Designing an antibody against 50S ribosomal protein L29

The target, 50S ribosomal protein L29: MSELPTQGQINDLKAGQLDEVRAAWGLRLAAESQLSRLAKYKSMSPGMKDDQKRWLKQLVSANAVIDRILGA

The starting antibody Fv, with its heavy (H:) and light (L:) chains each numbered sequentially: VH: QVQLQQPGAELVKPGASVKVSCKASGYDFTGSFMYWVKQRPGQGLEWIGRIGPRLGLTNYNQKFKGKATLTVDKSSSTAYMQLSSLTSEDSAVYYCAIGIASDPYYLRYWGQGTSVTVSS VL: DIVMTQSQKFMSTSVGDRVSVTCKASQNILGLIAWYQQKPGQSPKALIYSLWERASGVPDRFTGSGSGTDFTLTISNVQSEDLAEYFCQQTKSASLTFGAGTKLELK

The two are predicted to dock like this:
């Protein structure tokens, strides 16, 4: 479960930072959807494993952007 | 090189408080959350909380709310954890740890640990 | 909270063997898992993150795998210095949770 920003933190963001957080959140949701789909398979092809790696990288990058902007 | 320096040991009496320091160097202190982890002798790892040094944002494990208080001093790149109302259950090794910029929830760098002993 | 379960507390092996340490999550963690090694008197050492990425300096005999809720740390060609305790950790939530650990013993 990802940490949610407070209203005060959102209110303190510049317009460009808010846009960046929203974009990262969208990328995170897309990666979560794809990883959930792949998790339904007990056996994965090499291509599916490559897809898993790509979506994991996207998910982790999105989390890092959100963490950096909101409070580190 | 990234370094998280903690005192080695603290001996304290029941009912007292202790403040454990974690001095950071070798990275941008305000760029990463600082995590604190408890390990009792012969037991596993238990997350206490984290603090973001830039804004002071804290997240605590519910179990440690009221027990632990996390603070930072940005000017000295030092994080602190205060444990209050100490009992024997608080005797443990306490670690500070940080992630890396590209993966903040994975604890890449750990302090050497502070052994807190609560005894009469 | 996401509960991480390491069902085996102890595992015995011999030098040169292949051993697998397992970890089960109470919910889908999407492959967001890390593994740590801890030797007596030392702080935990990061081994694996993001399912299969090795931390710098970690030998390639350590590999991570799994999906959904079921994850494995595999140590091929076990060496005597691999005698340690191994912990899994979910990295999906900032509310970090760890498995209870698996101690690897040499026969």
């Amino acid at each position: 479960m990802s940490e949610l920003p407070t209203q005060g933190q959102i209110n303190d963001l510049k317009a460009g930072q808010l846009d960046e957080v929203r974009a990262a959140w969208g990328l995170r949701l897309a990666a979560e959807s794809q990883l959930s789909r792949l998790a339904k398979y007990k056996s994965m092809s090499p291509g599916m494993k490559d897809d898993q790696k790509r979506w994991l990288k996207q998910l982790v990058s999105a989390n890092a952007v959100i963490d950096r902007i909101l409070g580190a | 090189q990234v370094q998280l320096q903690q005192p080695g040991a603290e001996l304290v009496k029941p009912g007292a408080s202790v403040k454990v320091s974690c001095k950071a160097s070798g990275y941008d202190f305000t760029g990463s959350f600082m995590y604190w982890v408890k390990q009792r002798p012969g037991q596993g790892l238990e997350w206490i909380g984290r603090i973001g040094p830039r804004l002071g944002l804290t997240n605590y494990n519910q179990k440690f709310k009221g027990k632990a208080t996390l603070t930072v001093d940005k000017s000295s790149s030092t994080a602190y954890m205060q444990l209050s109302s100490l009992t024997s259950e608080d005797s443990a090794v306490y670690y500070c740890a940080i992630g890396i910029a590209s993966d903040p929830y994975y604890l890449r760098y750990w302090g050497q640990g502070t052994s807190v002993t609560v005894s009469s | 909270d996401i509960v991480m379960t390491q069902s085996q507390k102890f595992m015995s092996t011999s030098v040169g063997d292949r051993v697998s340490v397992t970890c089960k999550a109470s919910q889908n963690i999407l492959g967001l898992i890390a593994w740590y090694q801890q030797k007596p008197g030392q702080s935990p050492k990061a081994l694996i993150y993001s399912l299969w990425e090795r931390a710098s300096g970690v030998p390639d005999r350590f590999t991570g795998s799994g999906s959904g809720t079921d994850f494995t740390l595999t140590i091929s060609n076990v060496q005597s210095e691999d005698l340690a305790e191994y912990f899994c950790q979910q990295t999906k939530s900032a509310s970090l949770t760890f498995g209870a650990g698996t101690k690897l013993e040499l026969k």

Nothing here was measured in a lab: every structure and every effect on binding is a computed prediction.

Does combining H:p.Arg50Asn, L:p.Leu32Ile and L:p.Trp52Gln hurt binding? Yes, predicted binding falls sharply. In the starting design, H:Arg50 forms a salt bridge with the target's Asp67 (target residues carry no prefix), L:Leu32 rests against Leu56 and Leu59, and L:Trp52 lies along Lys53. The mutant cannot be placed reliably on the target, so its contacts are unknown and no single substitution can be blamed. The starting design remains the parent, the best design so far.

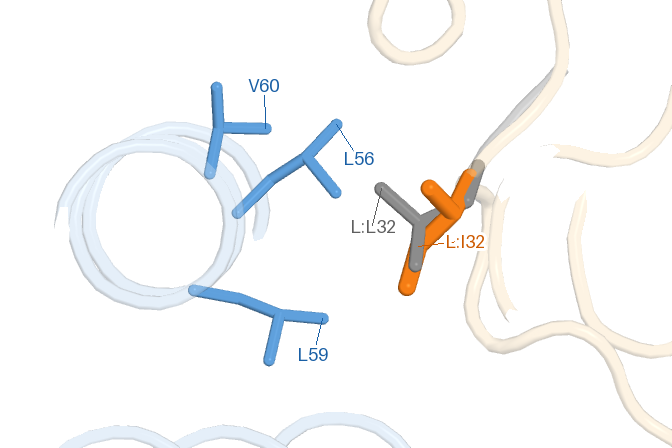
L:p.Leu32Ile beside Leu56, Leu59 and Val60, with the old side chain gray, the new one orange and target residues blue. Each close-up shows one of several predicted models, with close polar atoms joined by dashes; the discussion ignores those that don't recur across predictions.

If the parent acquires H:p.Tyr105Phe, which way does binding move? Far downward, most likely. H:Tyr105, in CDR-H3, only grazes Glu3 and Asp67, yet removing its hydroxyl leaves no trustworthy pose. A purely nonpolar ring may suit these acidic neighbors poorly, though such faint contacts hardly explain so large a loss. The parent stays.

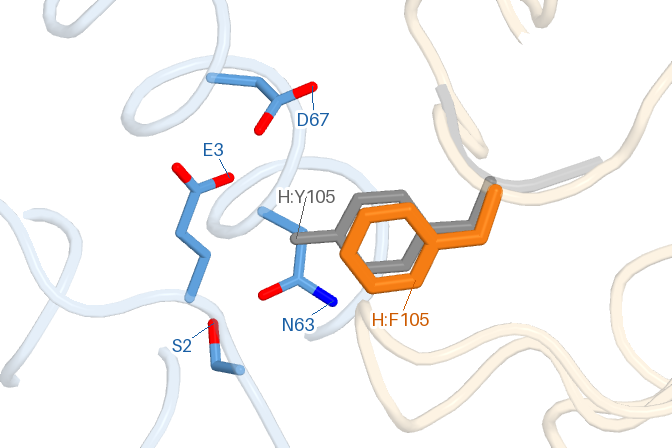
H:p.Tyr105Phe, overlaid on the parent's pose, near Ser2, Glu3, Asn63 and Asp67.

Is H:p.Tyr105Arg bad news for binding? No, good news: predicted binding rises. Where tyrosine merely brushed the surface, arginine forms a salt bridge with Asp67 and leans on Met1. Pairing with the acid apparently outweighs sitting near the positive Arg28. This mutant becomes the parent.

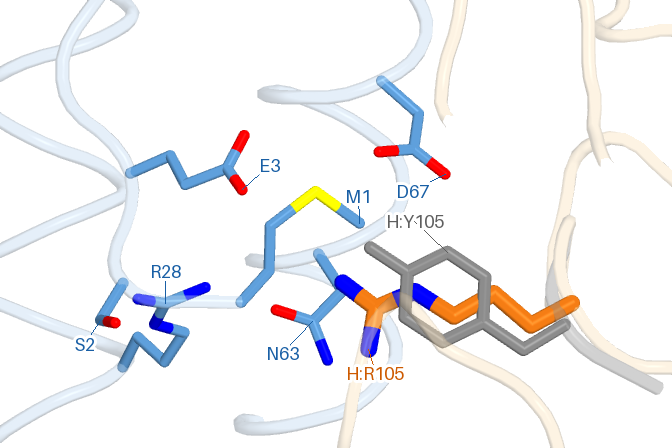
H:p.Tyr105Arg among Met1, Glu3, Arg28, Asn63 and Asp67.

Do H:p.Leu57Gln, H:p.Pro104Thr and L:p.Leu51Gln together weaken binding? No, it is predicted to be essentially unchanged. In CDR-H2, H:Gln57 turns a marginal contact into a hydrogen bond with Gln9 and also meets Gly71. H:Thr104 keeps proline's contacts with Ala64 and Asp67 and adds a hydrogen bond to the latter. L:Gln51, however, largely lets go of Leu56, which L:Trp52 now reaches along with Gln52. Gains and losses may cancel, and the parent is kept.

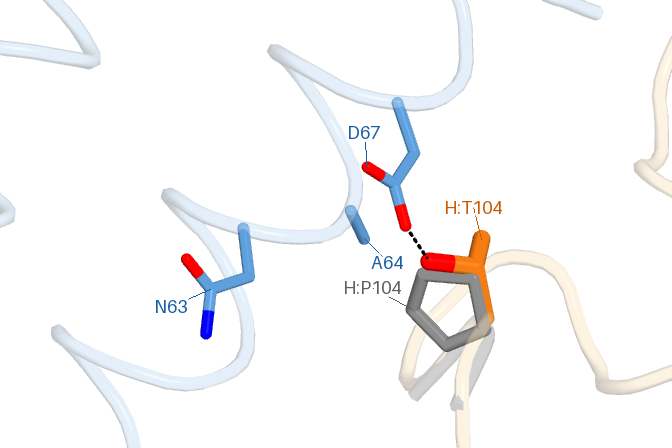
H:p.Pro104Thr next to Asn63, Ala64 and Asp67.

Suppose the parent takes on H:p.Pro104Arg and L:p.Ser50Leu: where does binding go? Downward, most likely. H:Arg104 keeps Ala64 but loses Asp67, despite their opposite charges. In CDR-L2, L:Leu50 presses on Leu56 and Val60, which serine scarcely reached, but L:Leu51 loses Leu56 and L:Leu30 loses Leu59. The added bulk may displace its neighbors, although either substitution could be responsible. Neither is kept.

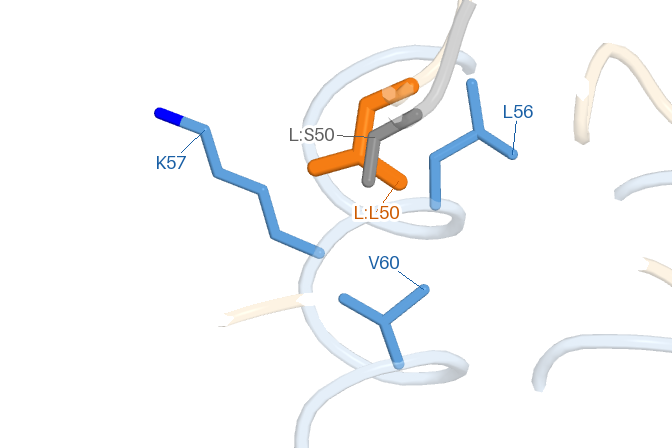
L:p.Ser50Leu facing Leu56, Lys57 and Val60.

Is the trio H:p.Phe33Tyr, H:p.Leu57Phe and L:p.Leu30Trp bad news? Yes, predicted binding suffers. In CDR-H1, H:Tyr33 holds Asp67 and Gly71 but gives up Ala72. H:Phe57 settles against Gly8 and Gln9. In CDR-L1, L:Trp30 retains leucine's contacts with Glu32, Leu35 and Leu59 and hydrogen-bonds to Ser36, while L:Trp52 gains Gln52 and Leu56. These contacts do not clearly account for the decline, and all three substitutions are dropped.

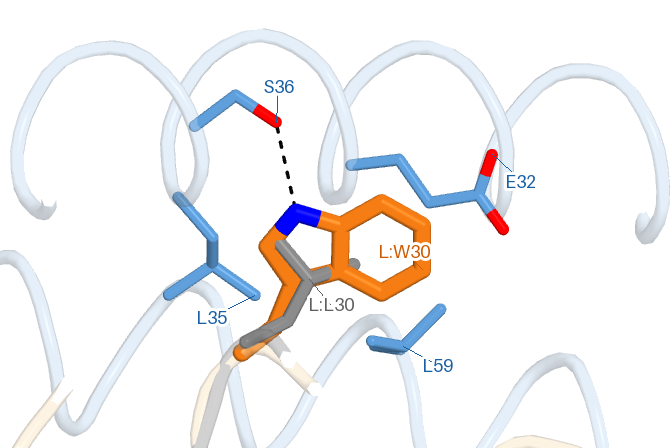
L:p.Leu30Trp against Glu32, Leu35, Ser36 and Leu59.

Does pairing H:p.Leu107Pro with L:p.Trp52Tyr hurt binding? No, it is predicted to help. L:Tyr52 preserves tryptophan's contact with Lys53 and adds packing and a hydrogen bond with the target's Gln52, a natural role for a ring with a polar tip. Neither residue at H:107 touches the target consistently, though proline could shape CDR-H3, so the credit cannot be divided. H:Arg50 loses its salt bridge to Asp67. Both substitutions pass into the new parent.

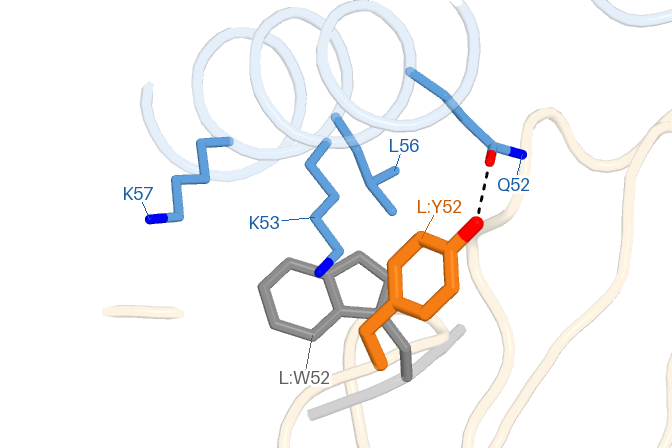
L:p.Trp52Tyr beside Gln52, Lys53, Leu56 and Lys57.

If this parent acquires H:p.Phe33Tyr alone, which way does binding move? Probably nowhere. The ring again stays on Asp67 and Gly71 and loses Ala72. Its harmlessness here suggests that the earlier trio's decline came from the other substitutions, although the parent has since changed. H:Phe33 stays.

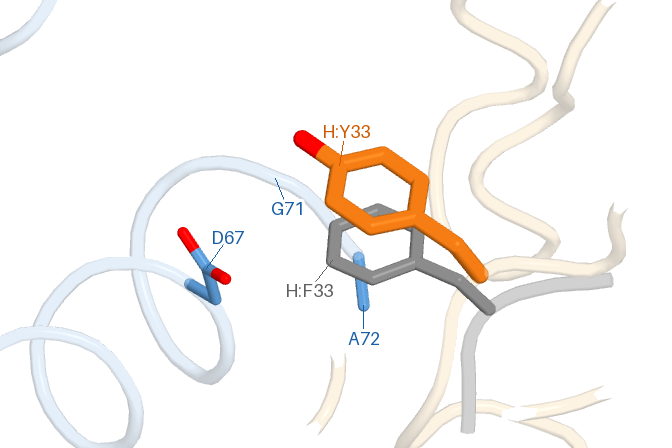
H:p.Phe33Tyr near Asp67, Gly71 and Ala72.

Is H:p.Phe33Tyr bad news when joined by H:p.Ala101Leu? No, the prediction is neutral. H:Tyr33 now hydrogen-bonds to the backbone of Gly71. H:Leu101 only skims Ala64, as alanine did, and brushes Arg68. Neither the extra bond nor the longer side chain brings a visible benefit, so the parent stands.

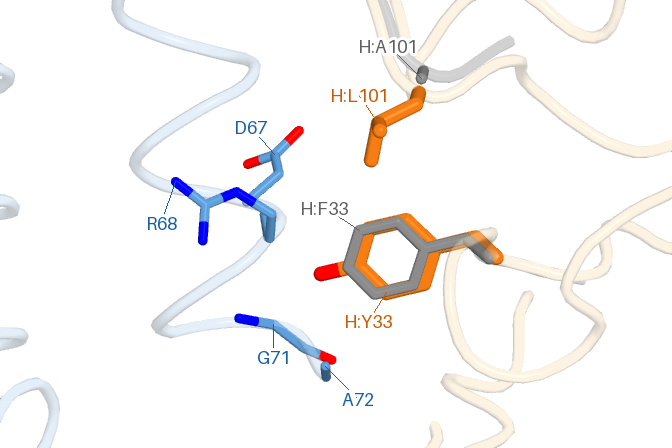
H:p.Phe33Tyr and H:p.Ala101Leu with Asp67, Arg68, Gly71 and Ala72.

Does H:p.Asp103Glu hurt binding? No, predicted binding is essentially unchanged. Both acids lie against Val60 in this CDR-H3 position, and neither forms a salt bridge with the target, so the extra length seems to offer nothing. Aspartate is retained.

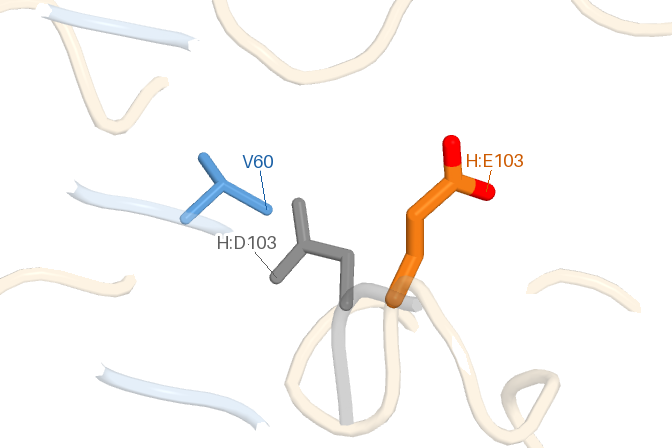
H:p.Asp103Glu beside Val60.

Were the parent to gain H:p.Leu55Lys and H:p.Ala101Leu, where would binding go? It would probably stay flat. H:Leu55 hardly reaches Leu70 and Ala72, whereas H:Lys55 rests on Ala72 and makes a hydrogen bond with it, backbone to backbone. Next door, H:Arg54 loses its bond to the backbone of Arg68, and H:Leu101 again just grazes Ala64. It looks like an even trade, and the parent is unchanged.

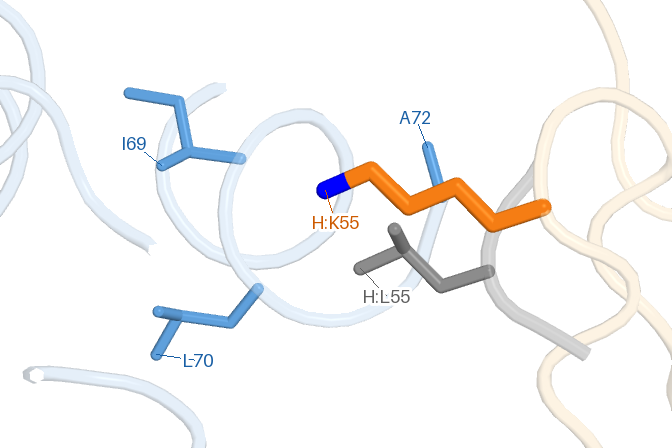
H:p.Leu55Lys near Ile69, Leu70 and Ala72.

Is L:p.Leu30Pro bad news for binding? No, it is predicted to be neutral. Proline gives up Glu32 and Ser36 but keeps the hydrophobic Leu35 and Leu59, while L:Asn28 picks up a hydrogen bond to Ser36. The nonpolar contacts may be the ones that count, or the new bond may compensate. L:Leu30 stays.

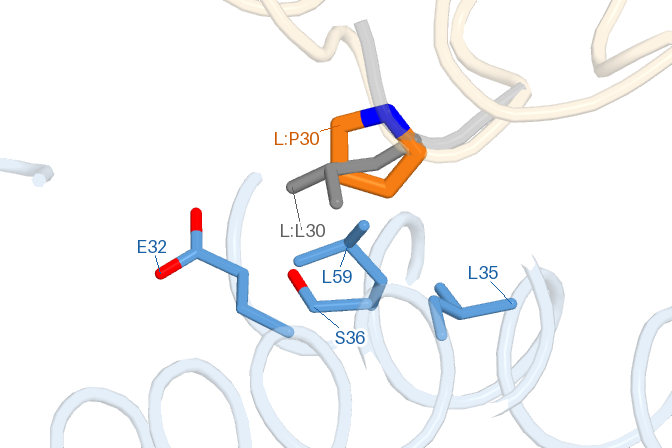
L:p.Leu30Pro against Glu32, Leu35, Ser36 and Leu59.

Do H:p.Ala101Phe, H:p.Pro104Tyr and H:p.Arg105Gln together hurt binding? No, predicted binding holds about level. H:Phe101 finds no lasting contact, and H:Tyr104 swaps proline's hold on Ala64 and Asp67 for light touches on Val60 and Ala64. H:Gln105 loses the Asp67 salt bridge and the contact with Asn63 that arginine makes in this parent. Relief of repulsion from Arg28 might offset some of this, but the contacts leave the result unexplained. The parent is kept.

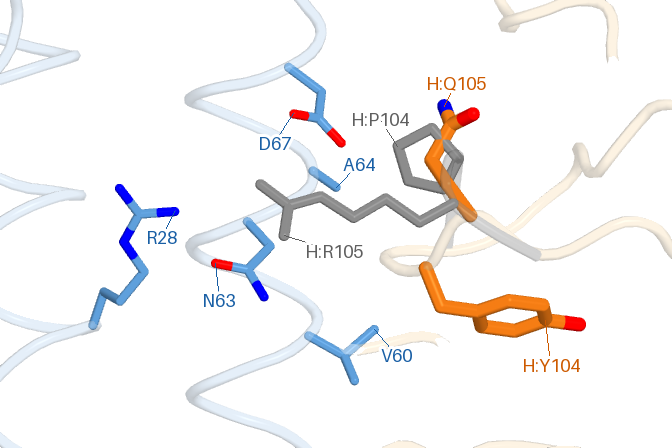
H:p.Arg105Gln and H:p.Pro104Tyr among Arg28, Val60, Asn63, Ala64 and Asp67.

If the parent acquires H:p.Arg50Phe, which way does binding move? Downward, most likely. Neither side chain contacts the target steadily in this background, so direct contacts give no explanation. Arginine may support the neighboring loops or supply helpful positive charge near Asp67, and it stays.

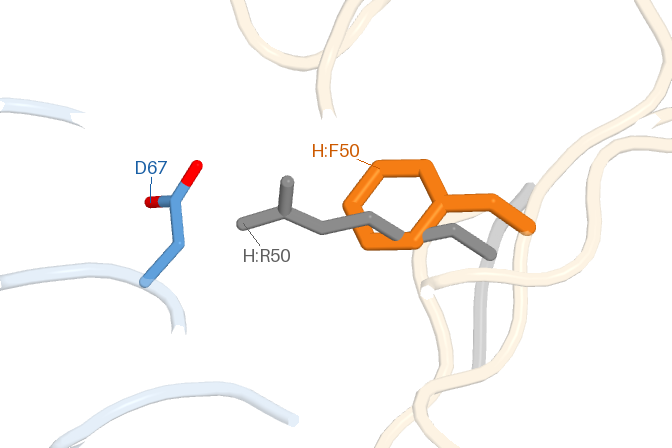
H:p.Arg50Phe near Asp67.

Is the combination of H:p.Leu57Phe, H:p.Pro104Asp and L:p.Leu32Gln bad news? Yes, predicted binding suffers badly. H:Asp104 abandons proline's packing and puts a negative charge beside Asp67, a likely source of repulsion. L:Gln32 still meets Leu59, but sets a polar group against a hydrophobic one. L:Leu30 loses Leu59, and the framework residue L:Gly66 loses its backbone hydrogen bond to Gln52. H:Phe57 gains closer contact with Gln9 and Leu70, and the H:Arg50 salt bridge returns, yet these do not make up the difference. The blame cannot be apportioned, and the parent remains.

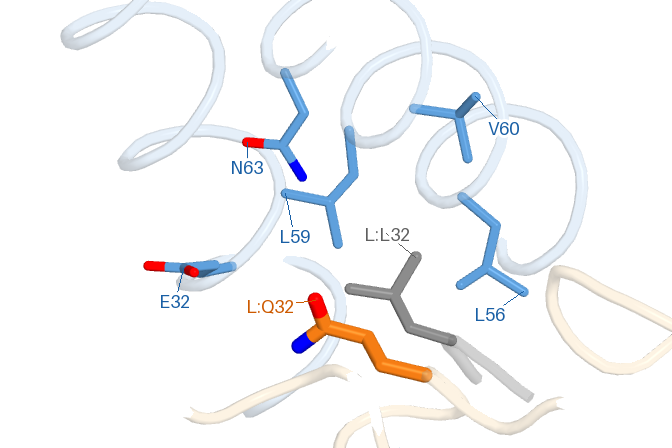
L:p.Leu32Gln among Glu32, Leu56, Leu59, Val60 and Asn63.

Do H:p.Gly52Met, H:p.Ser102Leu and H:p.Pro104Leu together hurt binding? No, they are predicted to help. In CDR-H2, H:Met52 lies against Arg68 and Gly71, where glycine offered almost no contact. H:Leu104 keeps Asp67 and shifts from Ala64 to Arg68, while H:Leu102 remains peripheral. The backbone of H:Ala101 gains a hydrogen bond to Arg68, though H:Arg54 slips off Ala72. Nonpolar side chains can nestle against an arginine's long stem, which may explain the gain, but no substitution is tested alone. All three are carried forward.

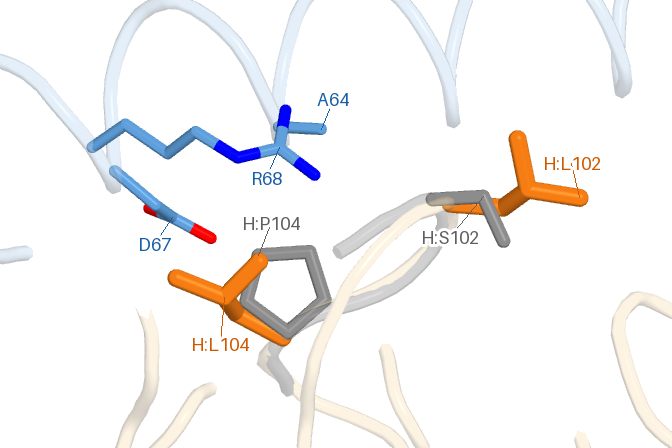
H:p.Pro104Leu and H:p.Ser102Leu beside Ala64, Asp67 and Arg68.

This mutant is the best design overall, with a confidently modelled interface and far better predicted binding than the start. It carries H:p.Gly52Met, H:p.Ser102Leu, H:p.Pro104Leu, H:p.Tyr105Arg, H:p.Leu107Pro and L:p.Trp52Tyr.

Its sequence: VH: QVQLQQPGAELVKPGASVKVSCKASGYDFTGSFMYWVKQRPGQGLEWIGRIMPRLGLTNYNQKFKGKATLTVDKSSSTAYMQLSSLTSEDSAVYYCAIGIALDLRYPRYWGQGTSVTVSS VL: DIVMTQSQKFMSTSVGDRVSVTCKASQNILGLIAWYQQKPGQSPKALIYSLYERASGVPDRFTGSGSGTDFTLTISNVQSEDLAEYFCQQTKSASLTFGAGTKLELK

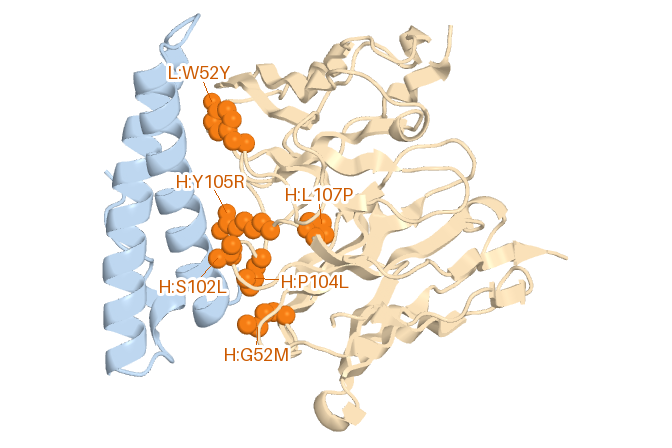
The whole final complex, with the target pale blue, the binder pale orange and side chains that differ from the start as orange spheres.

So what does this target want from a binder? The predictions favor a heavy chain that surrounds Asp67, Arg68 and the tail beyond them. That means an aromatic ring at H:33, H:Arg54 bonding to the backbone of Arg68 and Ile69, and, as part of a jointly tested set, nonpolar side chains at H:52 and H:104. Arginine at H:105, paired with Asp67, is the only gain traced to a single substitution, although glutamine is tolerated alongside other changes. H:103 accepts either acid against Val60. On the light chain, the predictions favor leucines at L:30, L:32 and L:51 covering Leu35, Leu56 and Leu59, with tyrosine at L:52 and the backbone of L:Gly66 bonding to Gln52.

They argue most directly against phenylalanine at H:105 or H:50. Charged residues at H:104, phenylalanine at H:57 and replacements for L:Leu32 appear only in mutants predicted to bind worse, but always with other substitutions, so those warnings are less certain. Extra bulk at H:101 brings no predicted benefit, and an added hydrogen bond often brings none either.